Q: A lone histidine sits on a helix at this site on SecB, the protein-export chaperone from Gemmiger, near the chain's opening strand. The target sequence, possibly a single domain, is: MPKASVLQFDNYTVEELLFKKEPVKADQNEFQLQPHFEQEIVNLGDDKYDVHLSFDITPTEDHPMPFHIHVAIVGHFTYFDQDETIDANLKDHILQTNTISILFPFLRQIVATLTNNANMATLMLPIMNFNDGGMKMKTE

The starting design, a 66-residue minibinder, is: MVEEVYVEYVGDNKAVVLLYEDEDGNIRWYAIIQRNPNKLEPITVEIYEAESEEEAEELARELVRQ

The predicted pose of the binder on its target:
């Protein structure tokens, strides 16, 4: 079968970096993470796609956290339709899965860096590095 | 219909075997290879069509190690 490169990652840009420490009760030192991820694919025309990926942990009364984190990035991709044998459903699958597989390591590193700069790396790094299933966006 | 039936990571590369049923009901097999070669070259995705699941898995295993 002939080799065909159908997608290229050009780069990413950062849309938002937010970290804010939040008050918690003096005797509370264990917290369960509830990360929220969102993605959106924007067709820019000319075979260019922007893939928006965001990560959020927002404290609530039911889930207090010692911080609020929000990170939003945009991946810039080019799609190559070399021979028109790939139908729209297969293209959509690649745009929805491989773009996230490509972007997620960058997002993970950004979150790790934010928490490390806040002297909180031990709470975030082990979860982010080992738990792809907990992120729900990138599994095998 | 699209189903990922095999996934492997080797270094920074990822390979997937896809079972795809097109609009006419035909079953097609693909090996999809995500390559992250180094910091000087872009990350890319390649598609290889195979005639069976076994062939797609052989391609995936071979290509993800390149």
């Amino acid at each position: 079968m002939p080799k065909a490169s159908v997608l290229q990652f050009d780069n990413y840009t950062v849309e938002e970096l937010l970290f804010k420490k939040e008050p918690v009760k003096a005797d509370q030192n264990e917290f369960q993470l509830q990360p929220h991820f969102e993605q959106e694919i924007v067709n820019l025309g000319d075979d260019k796609y922007d893939v928006h990926l965001s990560f959020d942990i927002t404290p609530t009364e039911d889930h207090p956290m010692p911080f609020h984190i929000h990170v939003a990035i945009v991946g810039h991709f080019t799609y190559f339709d070399q021979d028109e044998t790939i139908d729209a459903n297969l293209k959509d699958h690649i745009l929805q899965t491989n773009t996230i597989s490509i972007l997620f390591p960058f997002l993970r590193q950004i979150v790790a860096t934010l928490t490390n700069n806040a002297n909180m790396a031990t709470l975030m790094l082990p979860i982010m590095n080992f738990n792809d299933g907990g992120m729900k966006m990138k599994t095998e | 219909m699209v189903e990922e039936v095999y996934v492997e990571y080797v270094g920074d590369n990822k390979a997937v075997v896809l079972l795809y049923e097109d609009e006419d009901g035909n079953i097609r097999w693909y090996a999809i290879i995500q390559r992250n070669p180094n910091k000087l070259e872009p990350i890319t995705v390649e598609i290889y069509e195979a005639e069976s699941e076994e062939e797609a898995e052989e391609l995936a295993r071979e290509l993800v190690r390149q």

How are designs judged?

A: Structures and rankings alike come from predictions of the interface, and no experiment supports them.

Q: What happens with Y to V at position 48? The binder's Y48, on its fourth strand, rests against the target's K3.

A: The ranking holds level, so the start remains the running best. Valine still reaches K3, which suggests the ring is dispensable.

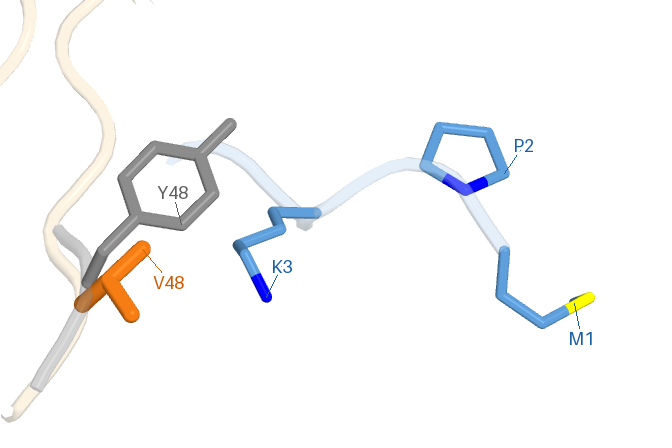
Y to V at position 48, with the old side chain in gray, the new one in orange and the target's M1, P2 and K3 in blue. Each close-up shows one of several predicted models, with close polar atoms joined by dashes; only those that persist from model to model count as bonds in the text.

Q: Next door is E to K at position 49, where the glutamate has no lasting target contact.

A: The rank is unchanged. Lysine finds no partner either, so the reversed charge probably matters little.

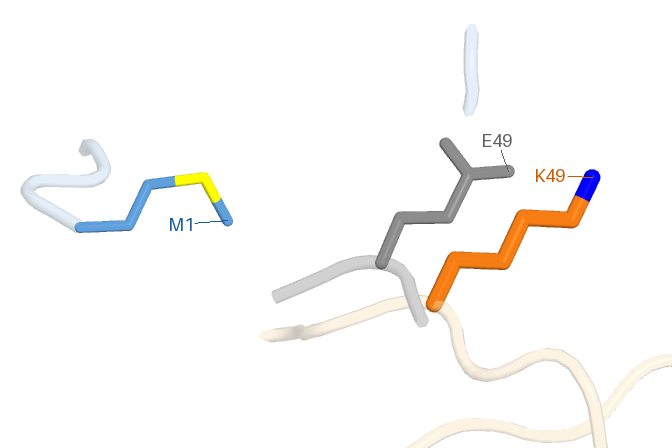
E to K at position 49, with the target's M1.

Q: How about E to D at position 21 with I to V at position 47? The binder's E21 is off the interface, while its I47 lies against the target's V6, I86 and L90.

A: The pair ties with the running best. Aspartate stays off the interface, and valine loses L90 but keeps V6 and I86, apparently enough hydrophobic contact.

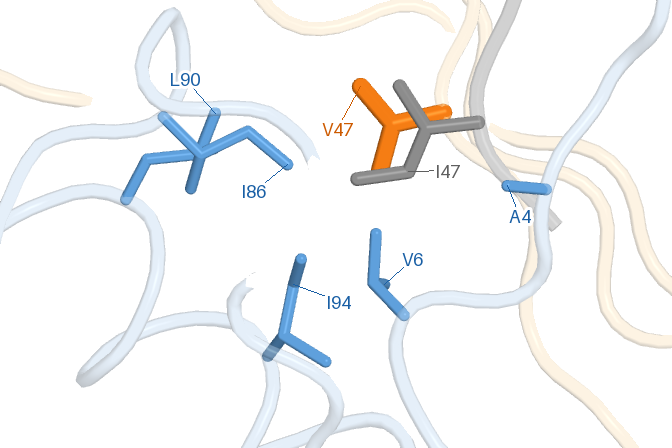
I to V at position 47, with the target's V6, I86 and L90.

Q: And V to L at position 7, a first-strand residue with no stable hold on the target?

A: It ranks alongside the running best. The larger leucine makes no lasting contact either.

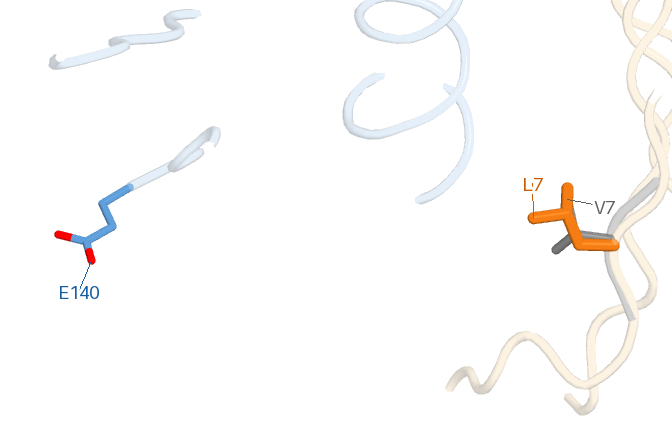
V to L at position 7, with the target's E140.

Q: Consider I to V at position 43. This loop residue hydrogen-bonds backbone to backbone with the target's F9 and nestles against F9 and I102.

A: It underperforms in silico. Valine keeps those contacts, but with one carbon fewer it may fill the space less well. Elsewhere, the binder's E4 and K14 lose hydrogen bonds to the target's H93 and S101.

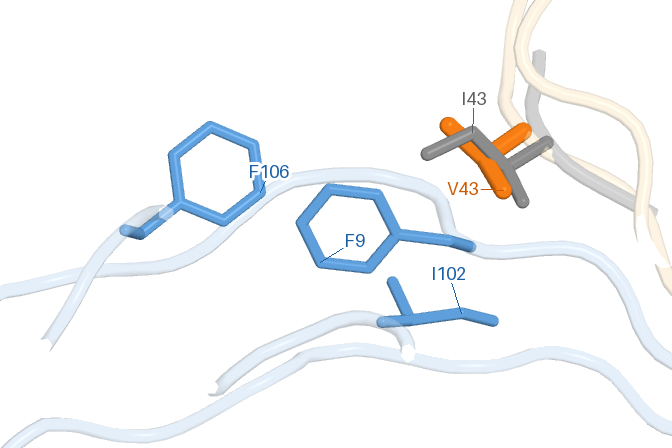
I to V at position 43, with the target's F9, I102 and F106.

Q: What of Q to M at position 34? On the third strand, the glutamine hydrogen-bonds to the target's N98 and leans on I102.

A: This ranks higher and becomes the running best. Methionine gives up the hydrogen bond and keeps I102, whose hydrophobic side chain likely prefers a nonpolar neighbor. The binder's E23 gains a hydrogen bond to the target's N89, while its E4 and K14 lose theirs, as in the previous step, so those losses alone hardly decide the rank.

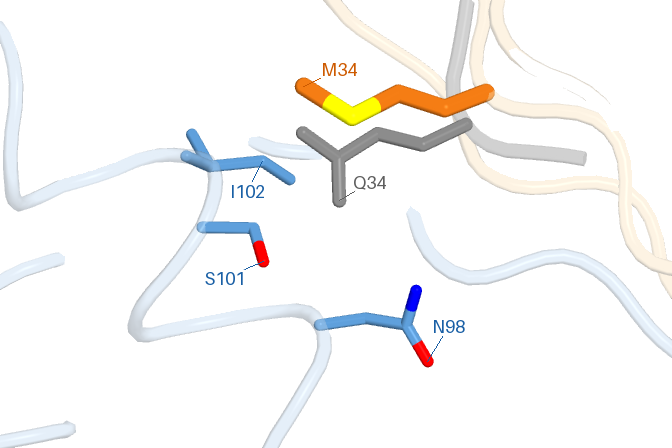
Q to M at position 34, with the target's N98, S101 and I102.

Q: Now K to R at position 14 comes with Y to F at position 30. The binder's K14 has no stable partner, and its Y30 sits against the target's I86 and L90.

A: Together they outperform the running best in silico, and both carry forward. Arginine hydrogen-bonds to the target's N98, while phenylalanine keeps I86 and L90 without bringing a hydroxyl to that oily patch. Either edit could be responsible.

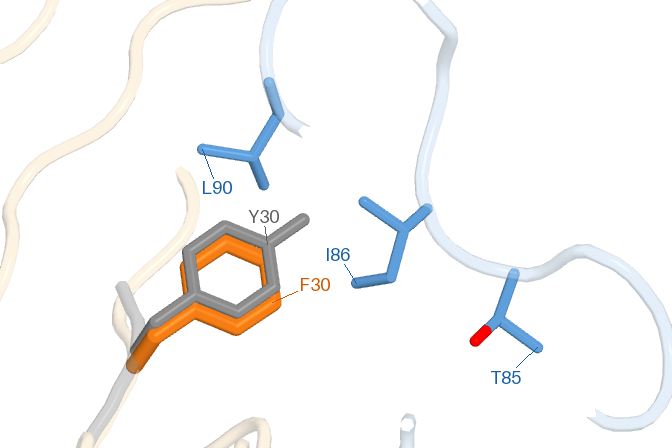
Y to F at position 30, with the target's T85, I86 and L90.

Q: The next step is T to L at position 44, where the fourth-strand threonine touches the target's Q8.

A: The design ranks lower. Leucine still touches Q8, so the contacts offer no clear explanation. Threonine's branched shape may suit the strand better.

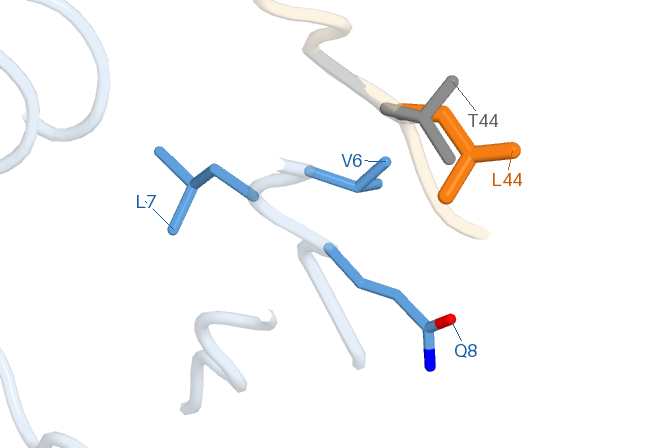
T to L at position 44, with the target's V6, L7 and Q8.

Q: Take E to K at position 23 with M to E at position 34. The binder's E23 hydrogen-bonds to the target's N89, and its M34 lies on I102.

A: The combination underperforms in silico. Lysine only grazes N89, and glutamate trades the I102 contact for a hydrogen bond to the target's S101. Replacing hydrophobic contact with a charge is a plausible cost, though the edits are not separated.

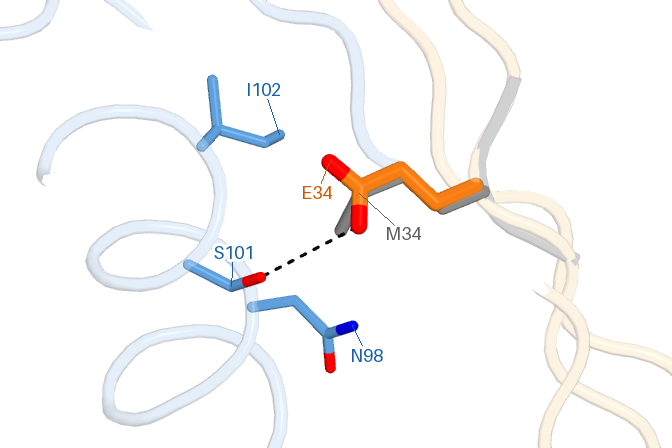
M to E at position 34, with the target's N98, S101 and I102.

Q: How does I to V at position 43 fare on the present running best? The isoleucine still meets the target's F9 and I102.

A: It ranks lower here too. Valine retains both partners, but the binder's P42 and T44 slip off the target's Q8. The repeat suggests that isoleucine's extra bulk helps seat this loop.

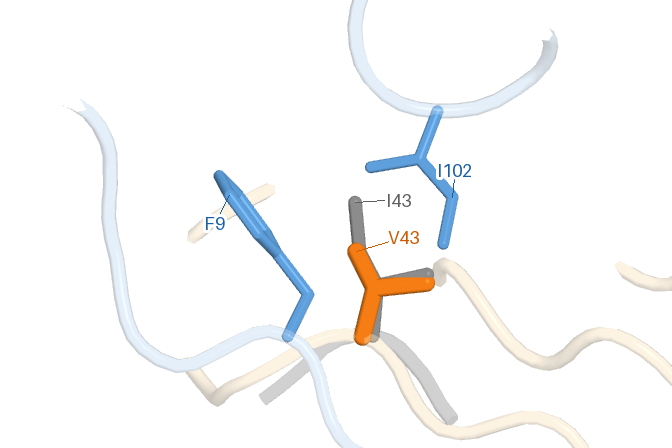
I to V at position 43, with the target's F9 and I102.

Q: What about I to V at position 32 with N to V at position 36? The binder's I32 just brushes the target's N98, and its N36, in a loop, has no regular contact.

A: The ranking stays put. V32 brushes N98 in turn and V36 finds no partner, so both seem peripheral to the interface.

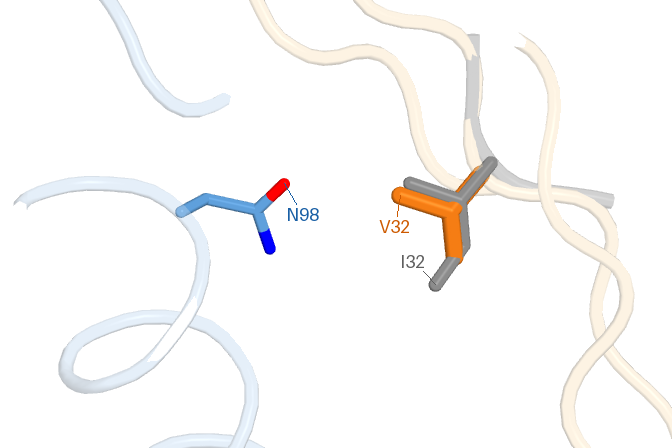
I to V at position 32, with the target's N98.

Q: Then comes L to N at position 18, a second-strand leucine in faint contact with the target's L90 and H93.

A: It ranks far lower. Asparagine makes no lasting contact, but so small a loss hardly explains the drop. Perhaps leucine supports the binder's sheet and the hydrophobic face it presents, which a polar residue would disturb.

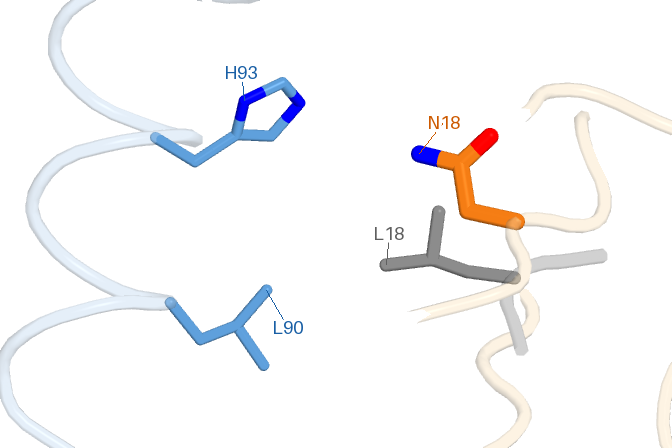
L to N at position 18, with the target's L90 and H93.

Q: And V to I at position 2 with I to V at position 47? The binder's V2 touches the target's H93. Its I47 now pairs backbones with the target's A4 and S5 and rests on S5 and I94.

A: Neither a gain nor a loss results. I2 keeps H93, and V47 keeps the backbone bonds and I94 while losing its packing against S5. Either branched hydrophobic residue seems to serve.

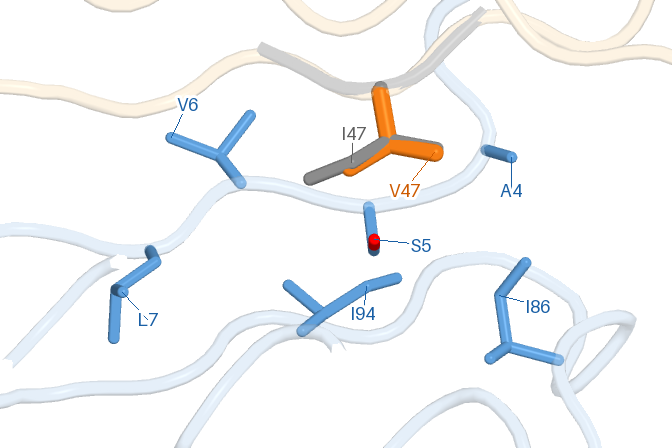
I to V at position 47, with the target's A4, S5 and I94.

Q: What follows from R to H at position 28? This third-strand arginine hydrogen-bonds to the backbone of the target's T85.

A: The design keeps its rank. The shorter histidine has no stable contact, so that bond appears optional.

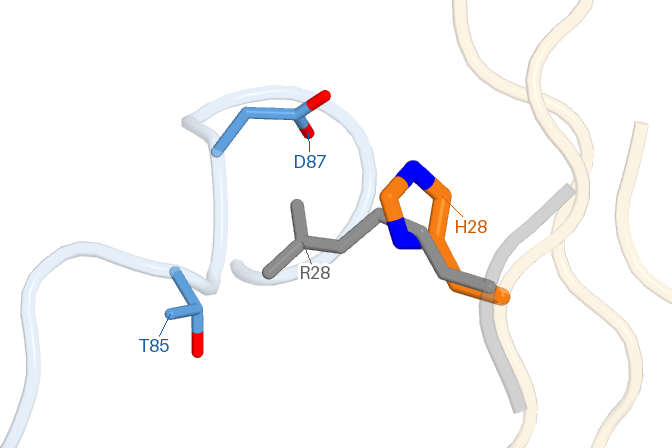
R to H at position 28, with the target's T85 and D87.

Q: How about E to Y at position 4, where the first-strand glutamate no longer holds the target?

A: It comes out even. Tyrosine both hydrogen-bonds to the target's H93 and lies against it, yet the added contact brings no predicted advantage.

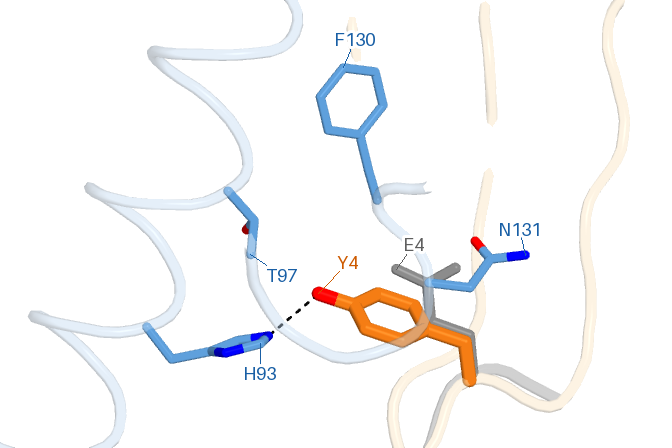
E to Y at position 4, with the target's H93, T97, F130 and N131.

Q: Consider P to F at position 42, a loop proline resting on the target's Q8.

A: This edit underperforms in silico. Phenylalanine finds no lasting partner, and the binder's T44 also loses Q8, although its L40 picks up the target's Y12 and F106. Proline's rigidity may hold the loop in a more suitable shape.

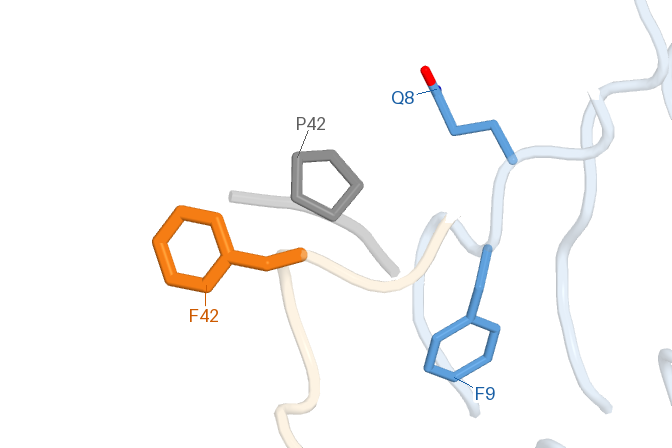
P to F at position 42, with the target's Q8 and F9.

Q: What does E to H at position 23 do? This loop glutamate hydrogen-bonds to the target's N89.

A: The rank does not move, even though histidine loses the bond.

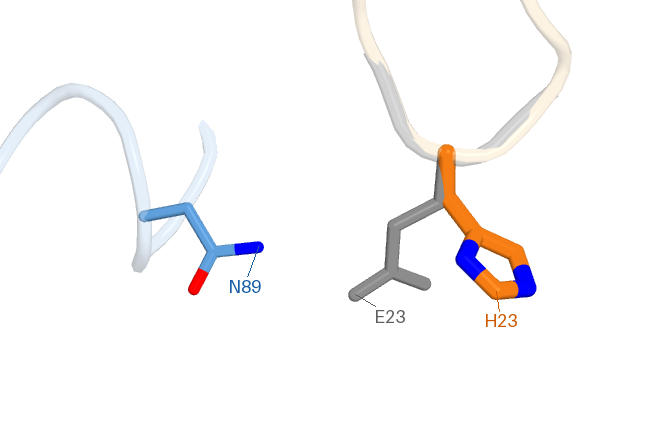
E to H at position 23, with the target's N89.

Q: And E to D at position 23, starting from that same bond to N89?

A: It also ranks level. The shorter aspartate scarcely reaches N89. That bond looks expendable, which points toward position 34 in the earlier paired drop, though lysine at 23 is never tried alone.

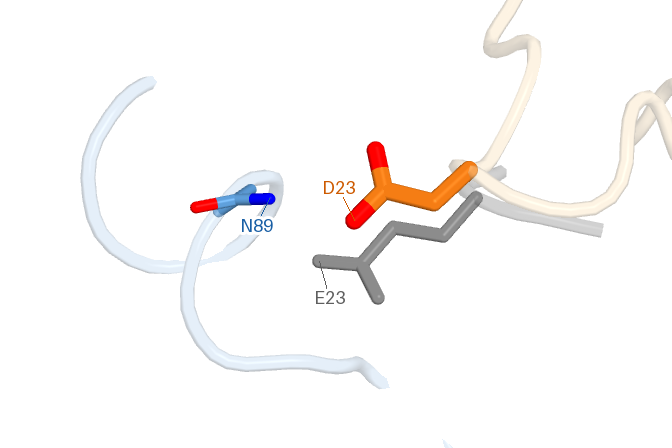
E to D at position 23, with the target's N89.

Q: What about F to E at position 30 with I to K at position 47? The binder's F30 covers the target's I86 and L90, while its I47 pairs with A4 and S5 and touches I94.

A: The design ranks far lower, and the prediction cannot place it reliably on the target, so no new contacts can be read. Burying charges against hydrophobic residues is the likely problem, but the blame cannot be divided between the edits.

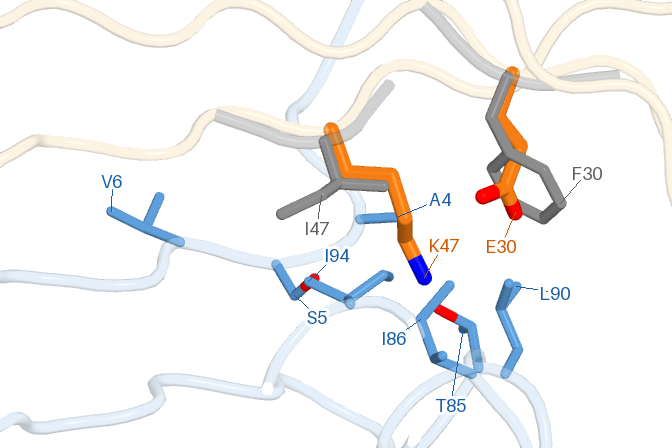
F to E at position 30 and I to K at position 47, laid onto the earlier design's pose, with the target's A4, S5, I86, L90 and I94.

Q: Which design is best overall?

A: The one carrying Q to M at position 34, K to R at position 14 and Y to F at position 30. It ranks far higher than the start, with a confidently predicted interface: MVEEVYVEYVGDNRAVVLLYEDEDGNIRWFAIIMRNPNKLEPITVEIYEAESEEEAEELARELVRQ

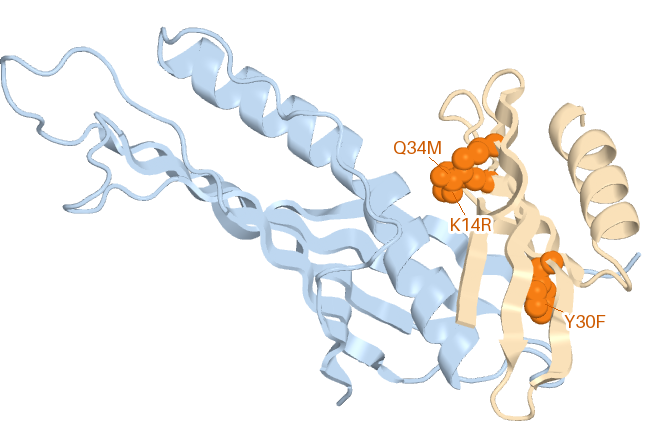
The whole final complex, with the target in pale blue, the binder in pale orange and the side chains that differ from the start as orange spheres.

Q: So what does this target want from a binder?

A: The predictions favor pairing with its opening strand, through backbone bonds from binder positions 43, 45 and 47 to the target's F9, L7, A4 and S5. Hydrophobic side chains fill in alongside: isoleucine at 43 against the target's F9 and I102, methionine at 34 on I102, isoleucine or valine at 47 on I94, and phenylalanine at 30 over I86 and L90. That phenylalanine is favored jointly with arginine at 14, which reaches the target's N98. The predictions also favor keeping the binder's L18, P42 and T44.

They disfavor shortening position 43 to valine, putting asparagine at 18, phenylalanine at 42 or leucine at 44, and probably placing charges at 30, 34 or 47. Hydrogen bonds at the rim, to the target's T85, N89 and H93, appear to change little.